Researcher: The target is a putative quinol monooxygenase from Alteromonadaceae.

Target sequence: GRSDAFTRGGFAIMPHATAPLSLMLYVVEKEVSLKKIILSGYIDVPNDQIKLVKSALPKHIELTQQENGCLTFKVTQRTNEPNIFDVYEEFVDKEAFEKHQKRVSNSDWGIASKNALRHYVITEV

Starting nanobody, numbered sequentially along the chain: QVQLQESGGGLVQPGGSLRLSCAASGTNIEYTEMGWYRQAPGKERELVASISILGTTNYAESVEGRFTISRDNVKNTLYLQMNSLKPEDTAMYYCRDEFSGSWGQGTQVTVSS

Modeller: All structures and binding changes here are computed predictions, and none is confirmed by measurement.

Researcher: What does Y to S at position 31, in the binder's CDR1, do?

Modeller: The modelled interface improves. Serine keeps tyrosine's packing against the target's Y120 and its hydrogen bond to that residue's backbone, while a hydrogen bond to the target's R118 gives way to packing. The binder's N28 gains a bond to the R118 backbone, so a smaller side chain may let the loop settle against this strand. The variant becomes the parent sequence.

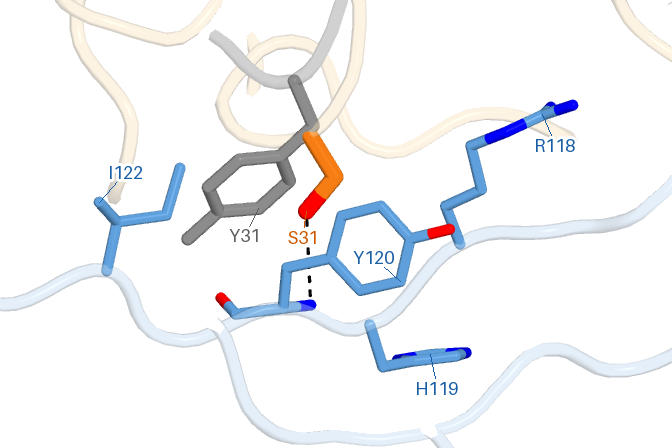
Y to S at position 31, with the old side chain gray, the new one orange, and target residues including R118 and Y120 blue. Each close-up shows one of several predicted models, with close polar atoms joined by dashes; the description keeps to bonds found in a majority of the models.

Researcher: And F to Y at position 99, in CDR3?

Modeller: That is predicted to be damaging. Phenylalanine rests against the target's V104, S105, K114 and R118. Tyrosine hydrogen-bonds to the target's Q101 but retains only R118 from that set. Accommodating the hydroxyl probably costs more packing than the bond repays, and F99 stays.

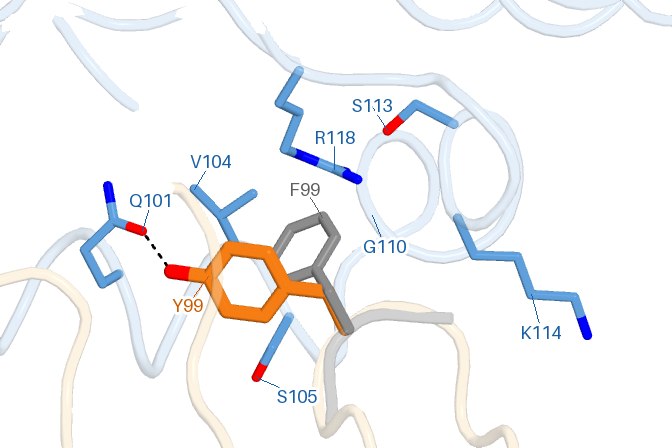
F to Y at position 99, with the target's Q101, V104, S105, K114 and R118.

Researcher: How does S to T at position 52, in CDR2, fare?

Modeller: It is predicted to be advantageous. In the parent sequence, serine only grazes the target's E98, whereas threonine hydrogen-bonds to it and packs against it. The added methyl group may help hold the hydroxyl toward the carboxylate. T52 is carried forward.

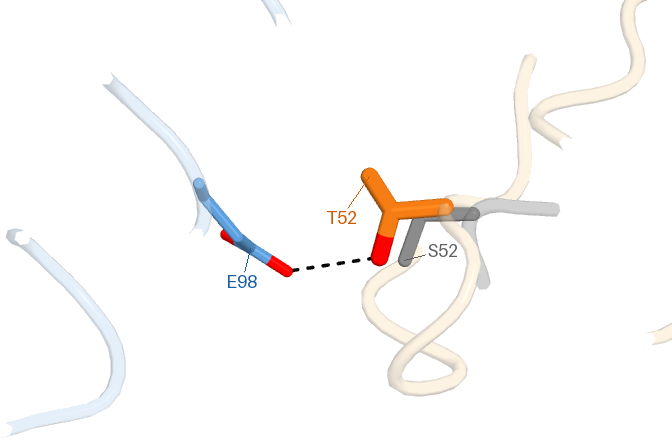
S to T at position 52, beside the target's E98.

Researcher: What about F to M at position 99?

Modeller: The modelled interface deteriorates. The ring reaches the target's V104, S105, G110, K114 and R118, but methionine meets only R118. In this setting, a flexible chain seems to cover the patch less well, so the parent sequence keeps phenylalanine.

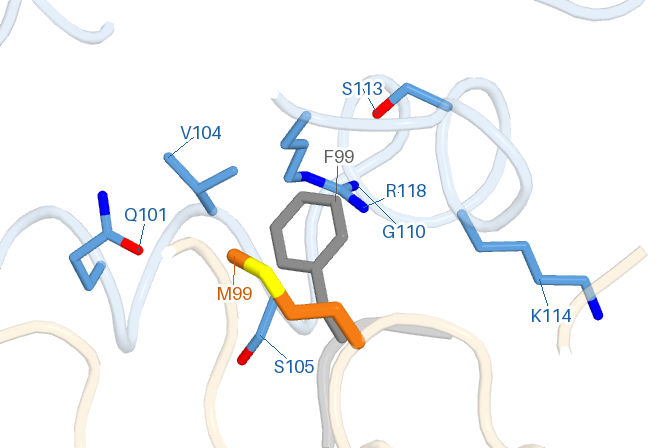
F to M at position 99, with the target's V104, S105, G110, K114 and R118.

Researcher: Take T to W at position 32, in CDR1.

Modeller: The prediction is that it is severely damaging. Threonine hardly reaches the target's R118, while tryptophan packs against Q101, V104 and R118 there. Its neighbours shift, however. The binder's S31 trades its bond to the Y120 backbone for one to R118, L54 loses the target's I122, and F99 exchanges V104 for S113. The large ring may be crowding them, and it is not kept.

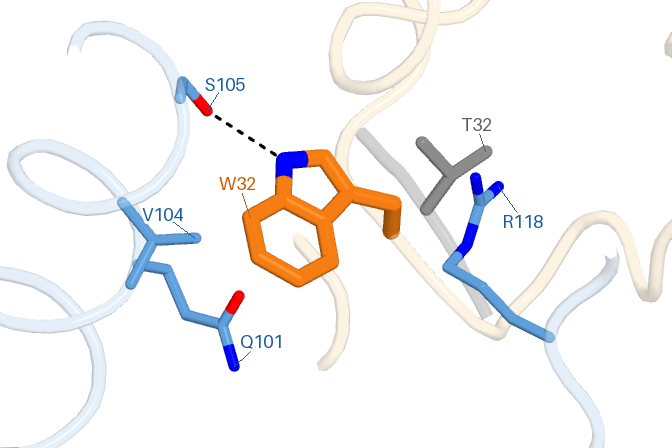
T to W at position 32, with the target's Q101, V104, S105 and R118.

Researcher: What happens with T to V at position 56, in CDR2?

Modeller: The modelled interface deteriorates sharply. Threonine hydrogen-bonds to the target's K94 and E98, and with valine the nanobody has no reliable placement. The two side chains are similar in shape, which points to the hydroxyl as the important feature. T56 remains.

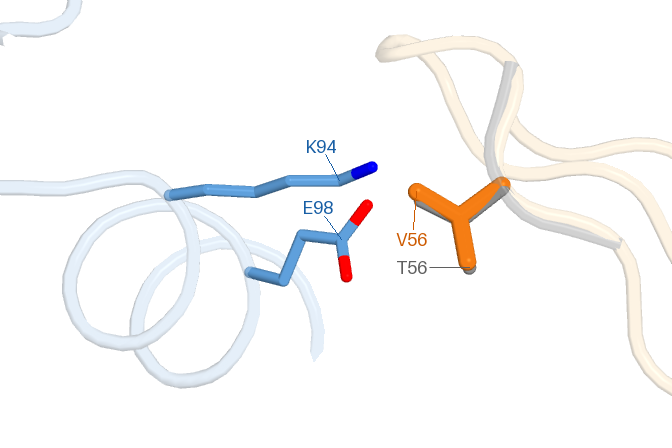
T to V at position 56, overlaid on the earlier design's pose, with the target's K94 and E98.

Researcher: Suppose a variant combines E to Q at position 30, S to T at position 31 and F to M at position 99.

Modeller: Together they are predicted to be very damaging. Neither residue at position 30 holds a steady contact. T31 still packs against the target's R118 and Y120, but the bonds to R118 from binder positions 28 and 31 disappear, and M99 again touches only R118. Methionine is already unfavorable alone, though the combined loss cannot be apportioned. All three are dropped.

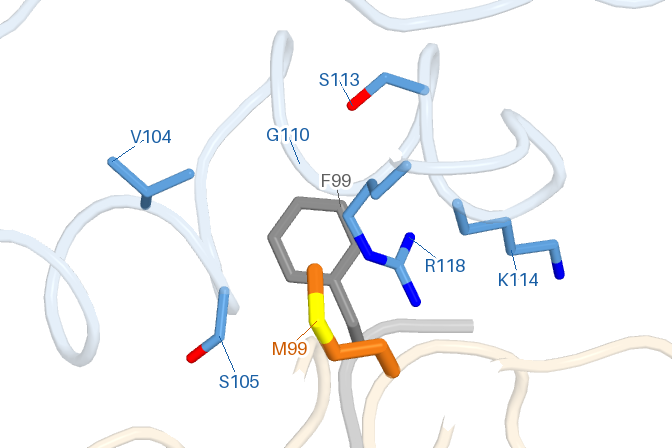
F to M at position 99 in the combined variant, with the target's V104, S105, K114 and R118.

Researcher: And T to Y at position 56?

Modeller: Here the modelled interface deteriorates greatly. No dependable pose emerges to replace the one in which threonine bonds to the target's K94 and E98. Tyrosine has a hydroxyl but carries it much farther out, so with the valine result this suggests that both polarity and short reach matter. Threonine stays.

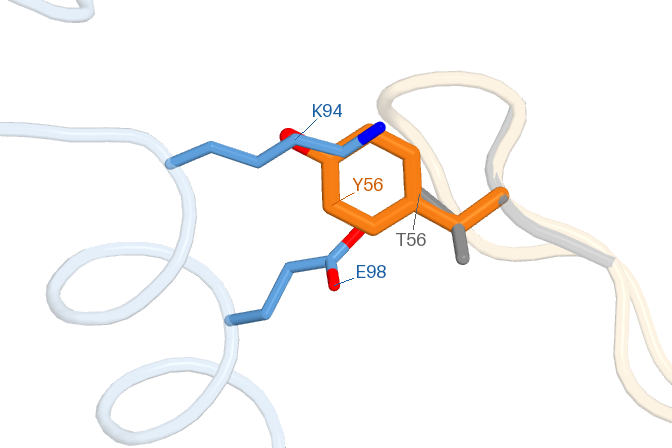
T to Y at position 56, superimposed on the earlier design's pose, with the target's K94 and E98.

Researcher: What comes of L to F at position 54, also in CDR2?

Modeller: That mutation is predicted to be highly damaging. Leucine nestles among the target's I37, K94, F97, E98 and I122. Phenylalanine keeps all but E98, yet the binder's T52 and T56 both lose their hydrogen bonds to that glutamate. F99 also swaps the target's K114 for Q101. The wider ring probably displaces the loop, and leucine is retained.

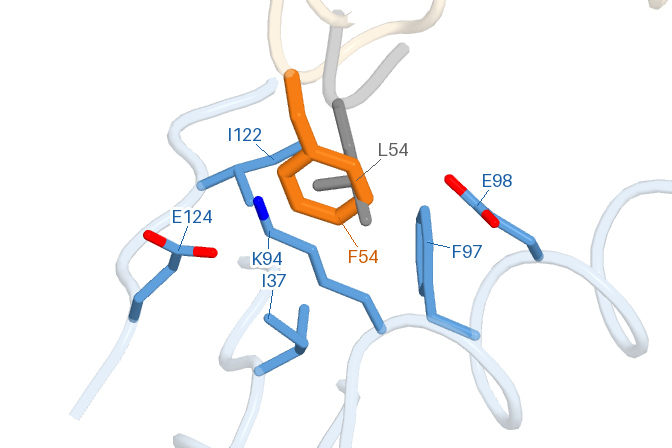
L to F at position 54, with the target's I37, K94, F97, E98 and I122.

Researcher: How about S to Y at position 31, now that T52 is present?

Modeller: With this reversal, the modelled interface deteriorates. Tyrosine makes the same contacts as serine with the target's R118 and Y120. The losses lie elsewhere: the binder's N28 gives up its bond to the R118 backbone, and I53 and L54 leave the target's I122. Bulk here again appears to disturb other contacts, so S31 stays.

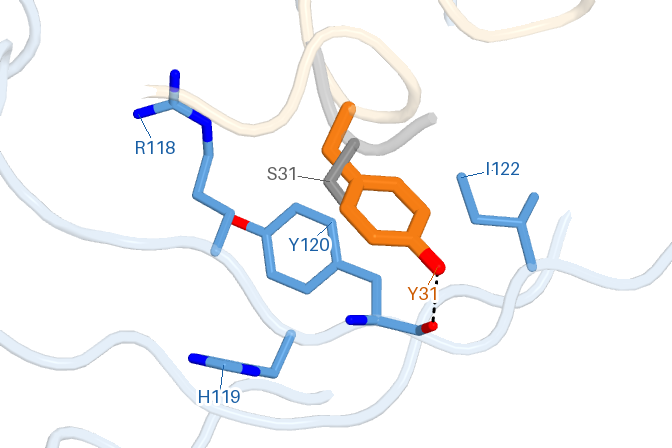
S to Y at position 31, with the target's R118, H119, Y120 and I122.

Researcher: What is the effect of S to D at position 100, in CDR3?

Modeller: It is predicted to be strongly damaging. Serine only brushes the target's K114, and the aspartate variant cannot be positioned with confidence. That faint contact does not explain the loss, but a nearby lysine evidently does not guarantee a useful salt bridge. The parent sequence is unchanged.

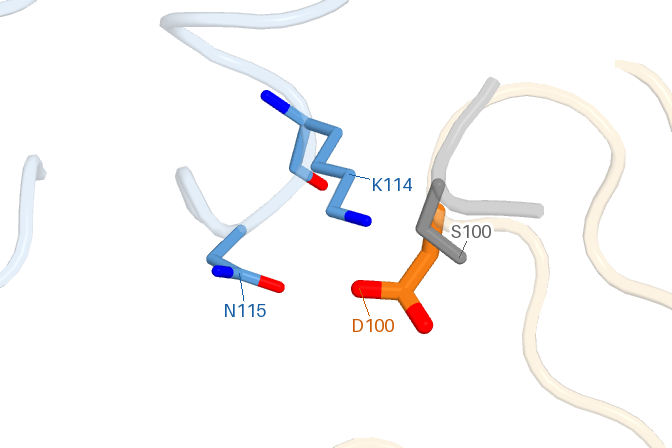
S to D at position 100, near the target's K114 and N115.

Researcher: And L to A at position 54?

Modeller: A large deterioration of the modelled interface follows. Alanine is too short to span leucine's site between the target's I37, F97 and I122, and no trustworthy pose is found. Since phenylalanine also fares badly, the site seems to need a hydrophobic side chain of intermediate size. L54 remains.

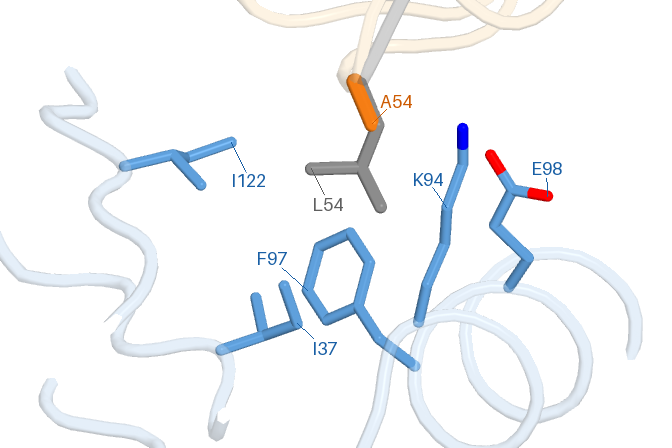
L to A at position 54, laid over the earlier design's pose, with the target's I37, F97 and I122.

Researcher: What does G to R at position 101 of the binder do?

Modeller: The modelled interface improves. This CDR3 glycine has no lasting contact, whereas arginine hydrogen-bonds to the backbone of the target's S105. Its long side chain can donate a bond to a carbonyl well beyond glycine's reach, which plausibly accounts for the gain. R101 joins S31 and T52 in the parent sequence.

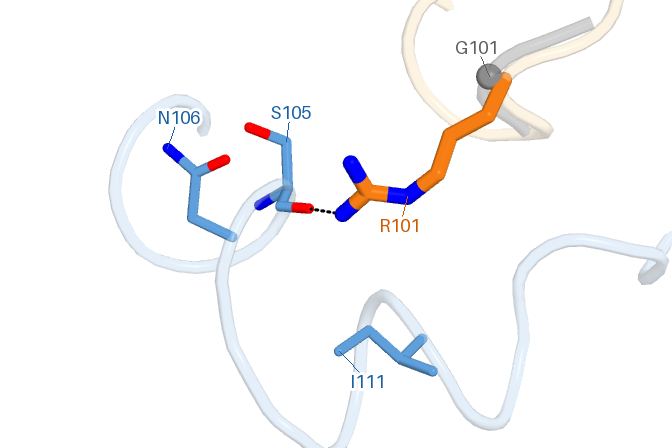
G to R at binder position 101, with the target's S105, N106 and I111.

Researcher: Consider T to S at position 52, F to I at position 99 and R to G at position 101 together.

Modeller: The combination is predicted to be severely damaging. S52 loses the hydrogen bond to the target's E98, I99 keeps R118 but loses S105, and G101 cannot bond to the S105 backbone. Two earlier gains are undone at once, so isoleucine's own effect is unknown. None is adopted.

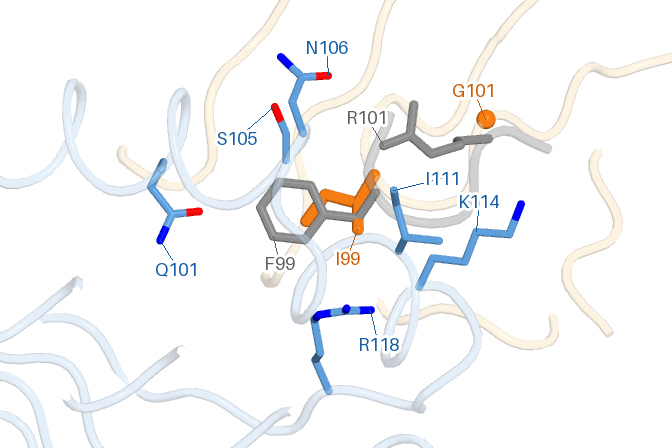
F to I at position 99 and R to G at binder position 101, with the target's S105, K114 and R118.

Researcher: How does T to W at position 32 fare with R101 in place?

Modeller: The modelled interface deteriorates steeply. Threonine has no stable contact, while tryptophan lies against the target's Q101, V104, S105 and R118. The binder's T27 and S31 gain bonds to R118, and its E33 forms a salt bridge with K102. However, N28 loses a bond to the target's H119, and S31 lets go of Y120 entirely. The ring may fit only by shifting CDR1 along the strand, and T32 stays.

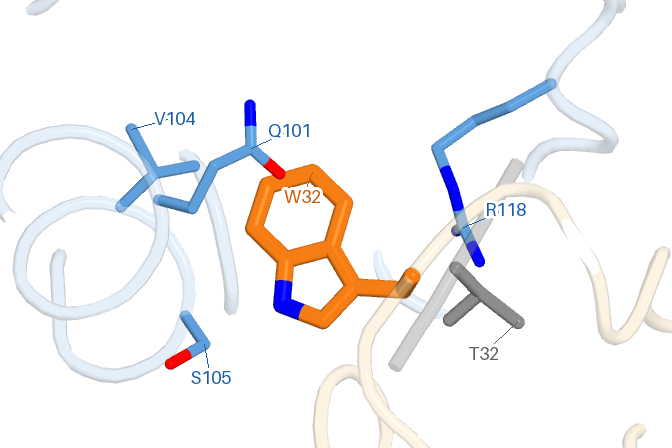
T to W at position 32 in the parent sequence carrying R101, with the target's Q101, V104, S105 and R118.

Researcher: And E to R at position 30, in CDR1?

Modeller: That is predicted to be tolerated, with essentially no change. Both side chains only skim the target's Y120, which probably explains why reversing the charge matters so little. The parent sequence keeps E30.

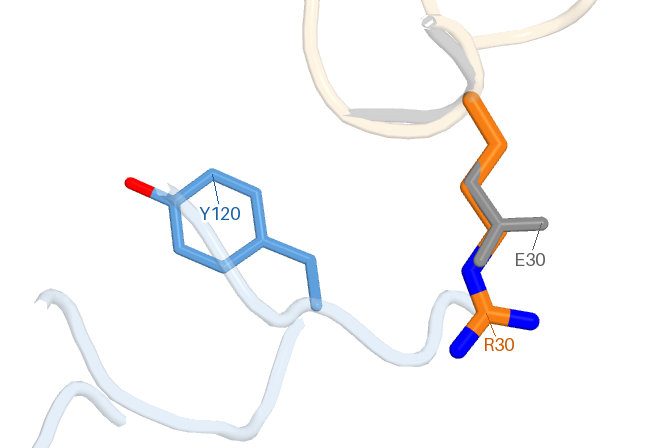
E to R at position 30, beside the target's Y120.

Researcher: What about S to G at position 31, T to P at position 56 and R to Y at position 101?

Modeller: This variant is predicted to be very damaging, and its placement is uncertain. The replaced residues provide hydrogen bonds to the target's Y120, K94, E98 and S105. Proline lacks the hydroxyl that position 56 appears to need, but no single mutation can be blamed. All are discarded.

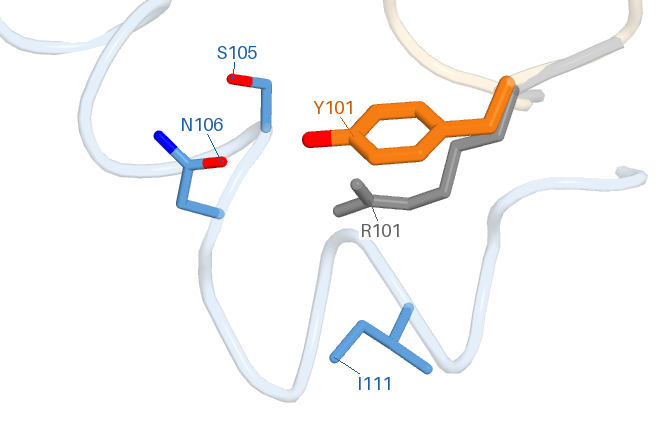
R to Y at binder position 101, overlaid on the earlier design's pose, with the target's S105, N106 and I111.

Researcher: And T to W at position 32 with I to M at position 53 and F to M at position 99?

Modeller: The modelled interface improves, and all three are kept. Where threonine has no steady contact, W32 packs against the target's Q101, V104, R118 and Y120 and hydrogen-bonds to S105. In CDR2, I53 touches only the target's I122, while M53 also reaches L39, F97, Q101 and Y120. M99 keeps R118 and trades S105 for G110.

The binder's E33 gains the salt bridge to K102 and its S100 packs against K114, although N28 loses its bond to H119, and S31 its R118 packing and Y120 bond. W32 and M99 are each unfavorable alone, so flexible methionine may make room that phenylalanine denies tryptophan. M53 is never tried separately, however, and the credit belongs to the combination.

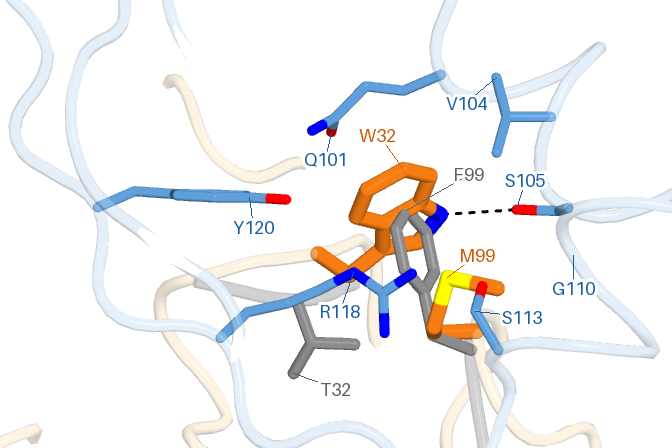
F to M at position 99 and T to W at position 32, with the target's Q101, V104, S105, G110, R118 and Y120.

Researcher: Which design is best overall?

Modeller: That variant, which carries S31, W32, T52, M53, M99 and R101. Its modelled interface is confidently placed and greatly improved over the start.

Final sequence: QVQLQESGGGLVQPGGSLRLSCAASGTNIESWEMGWYRQAPGKERELVASITMLGTTNYAESVEGRFTISRDNVKNTLYLQMNSLKPEDTAMYYCRDEMSRSWGQGTQVTVSS

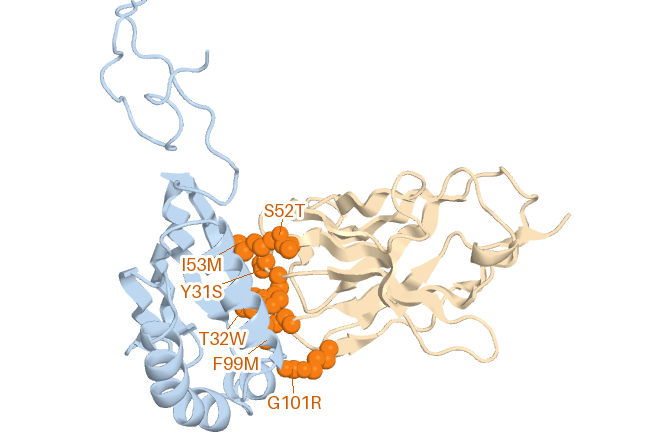
The whole final complex, with the target pale blue, the binder pale orange and side chains that differ from the start as orange spheres.

Researcher: What does this target want from a binder?

Modeller: The predictions favor a closely fitted CDR2. Threonines at binder positions 52 and 56 supply short hydroxyl-bearing side chains for the target's E98, with T56 also bonding to K94. Leucine at 54 suits the hydrophobic site around the target's I37, F97 and I122.

In CDR1, they favor a small serine at 31, with N28 bonding to the target's R118 backbone and E33 pairing with K102. In CDR3, arginine at 101 reaches the target's S105 backbone. Positions 32, 53 and 99 are best chosen together: tryptophan with two methionines covers the surface between the target's helix and strand, while phenylalanine is the preferred residue at 99 when 32 is threonine.

They disfavor valine or tyrosine at 56, alanine or phenylalanine at 54, tyrosine at 31 or 99, aspartate at 100, and tryptophan at 32 alone. A new contact is best judged alongside the neighbouring ones it displaces.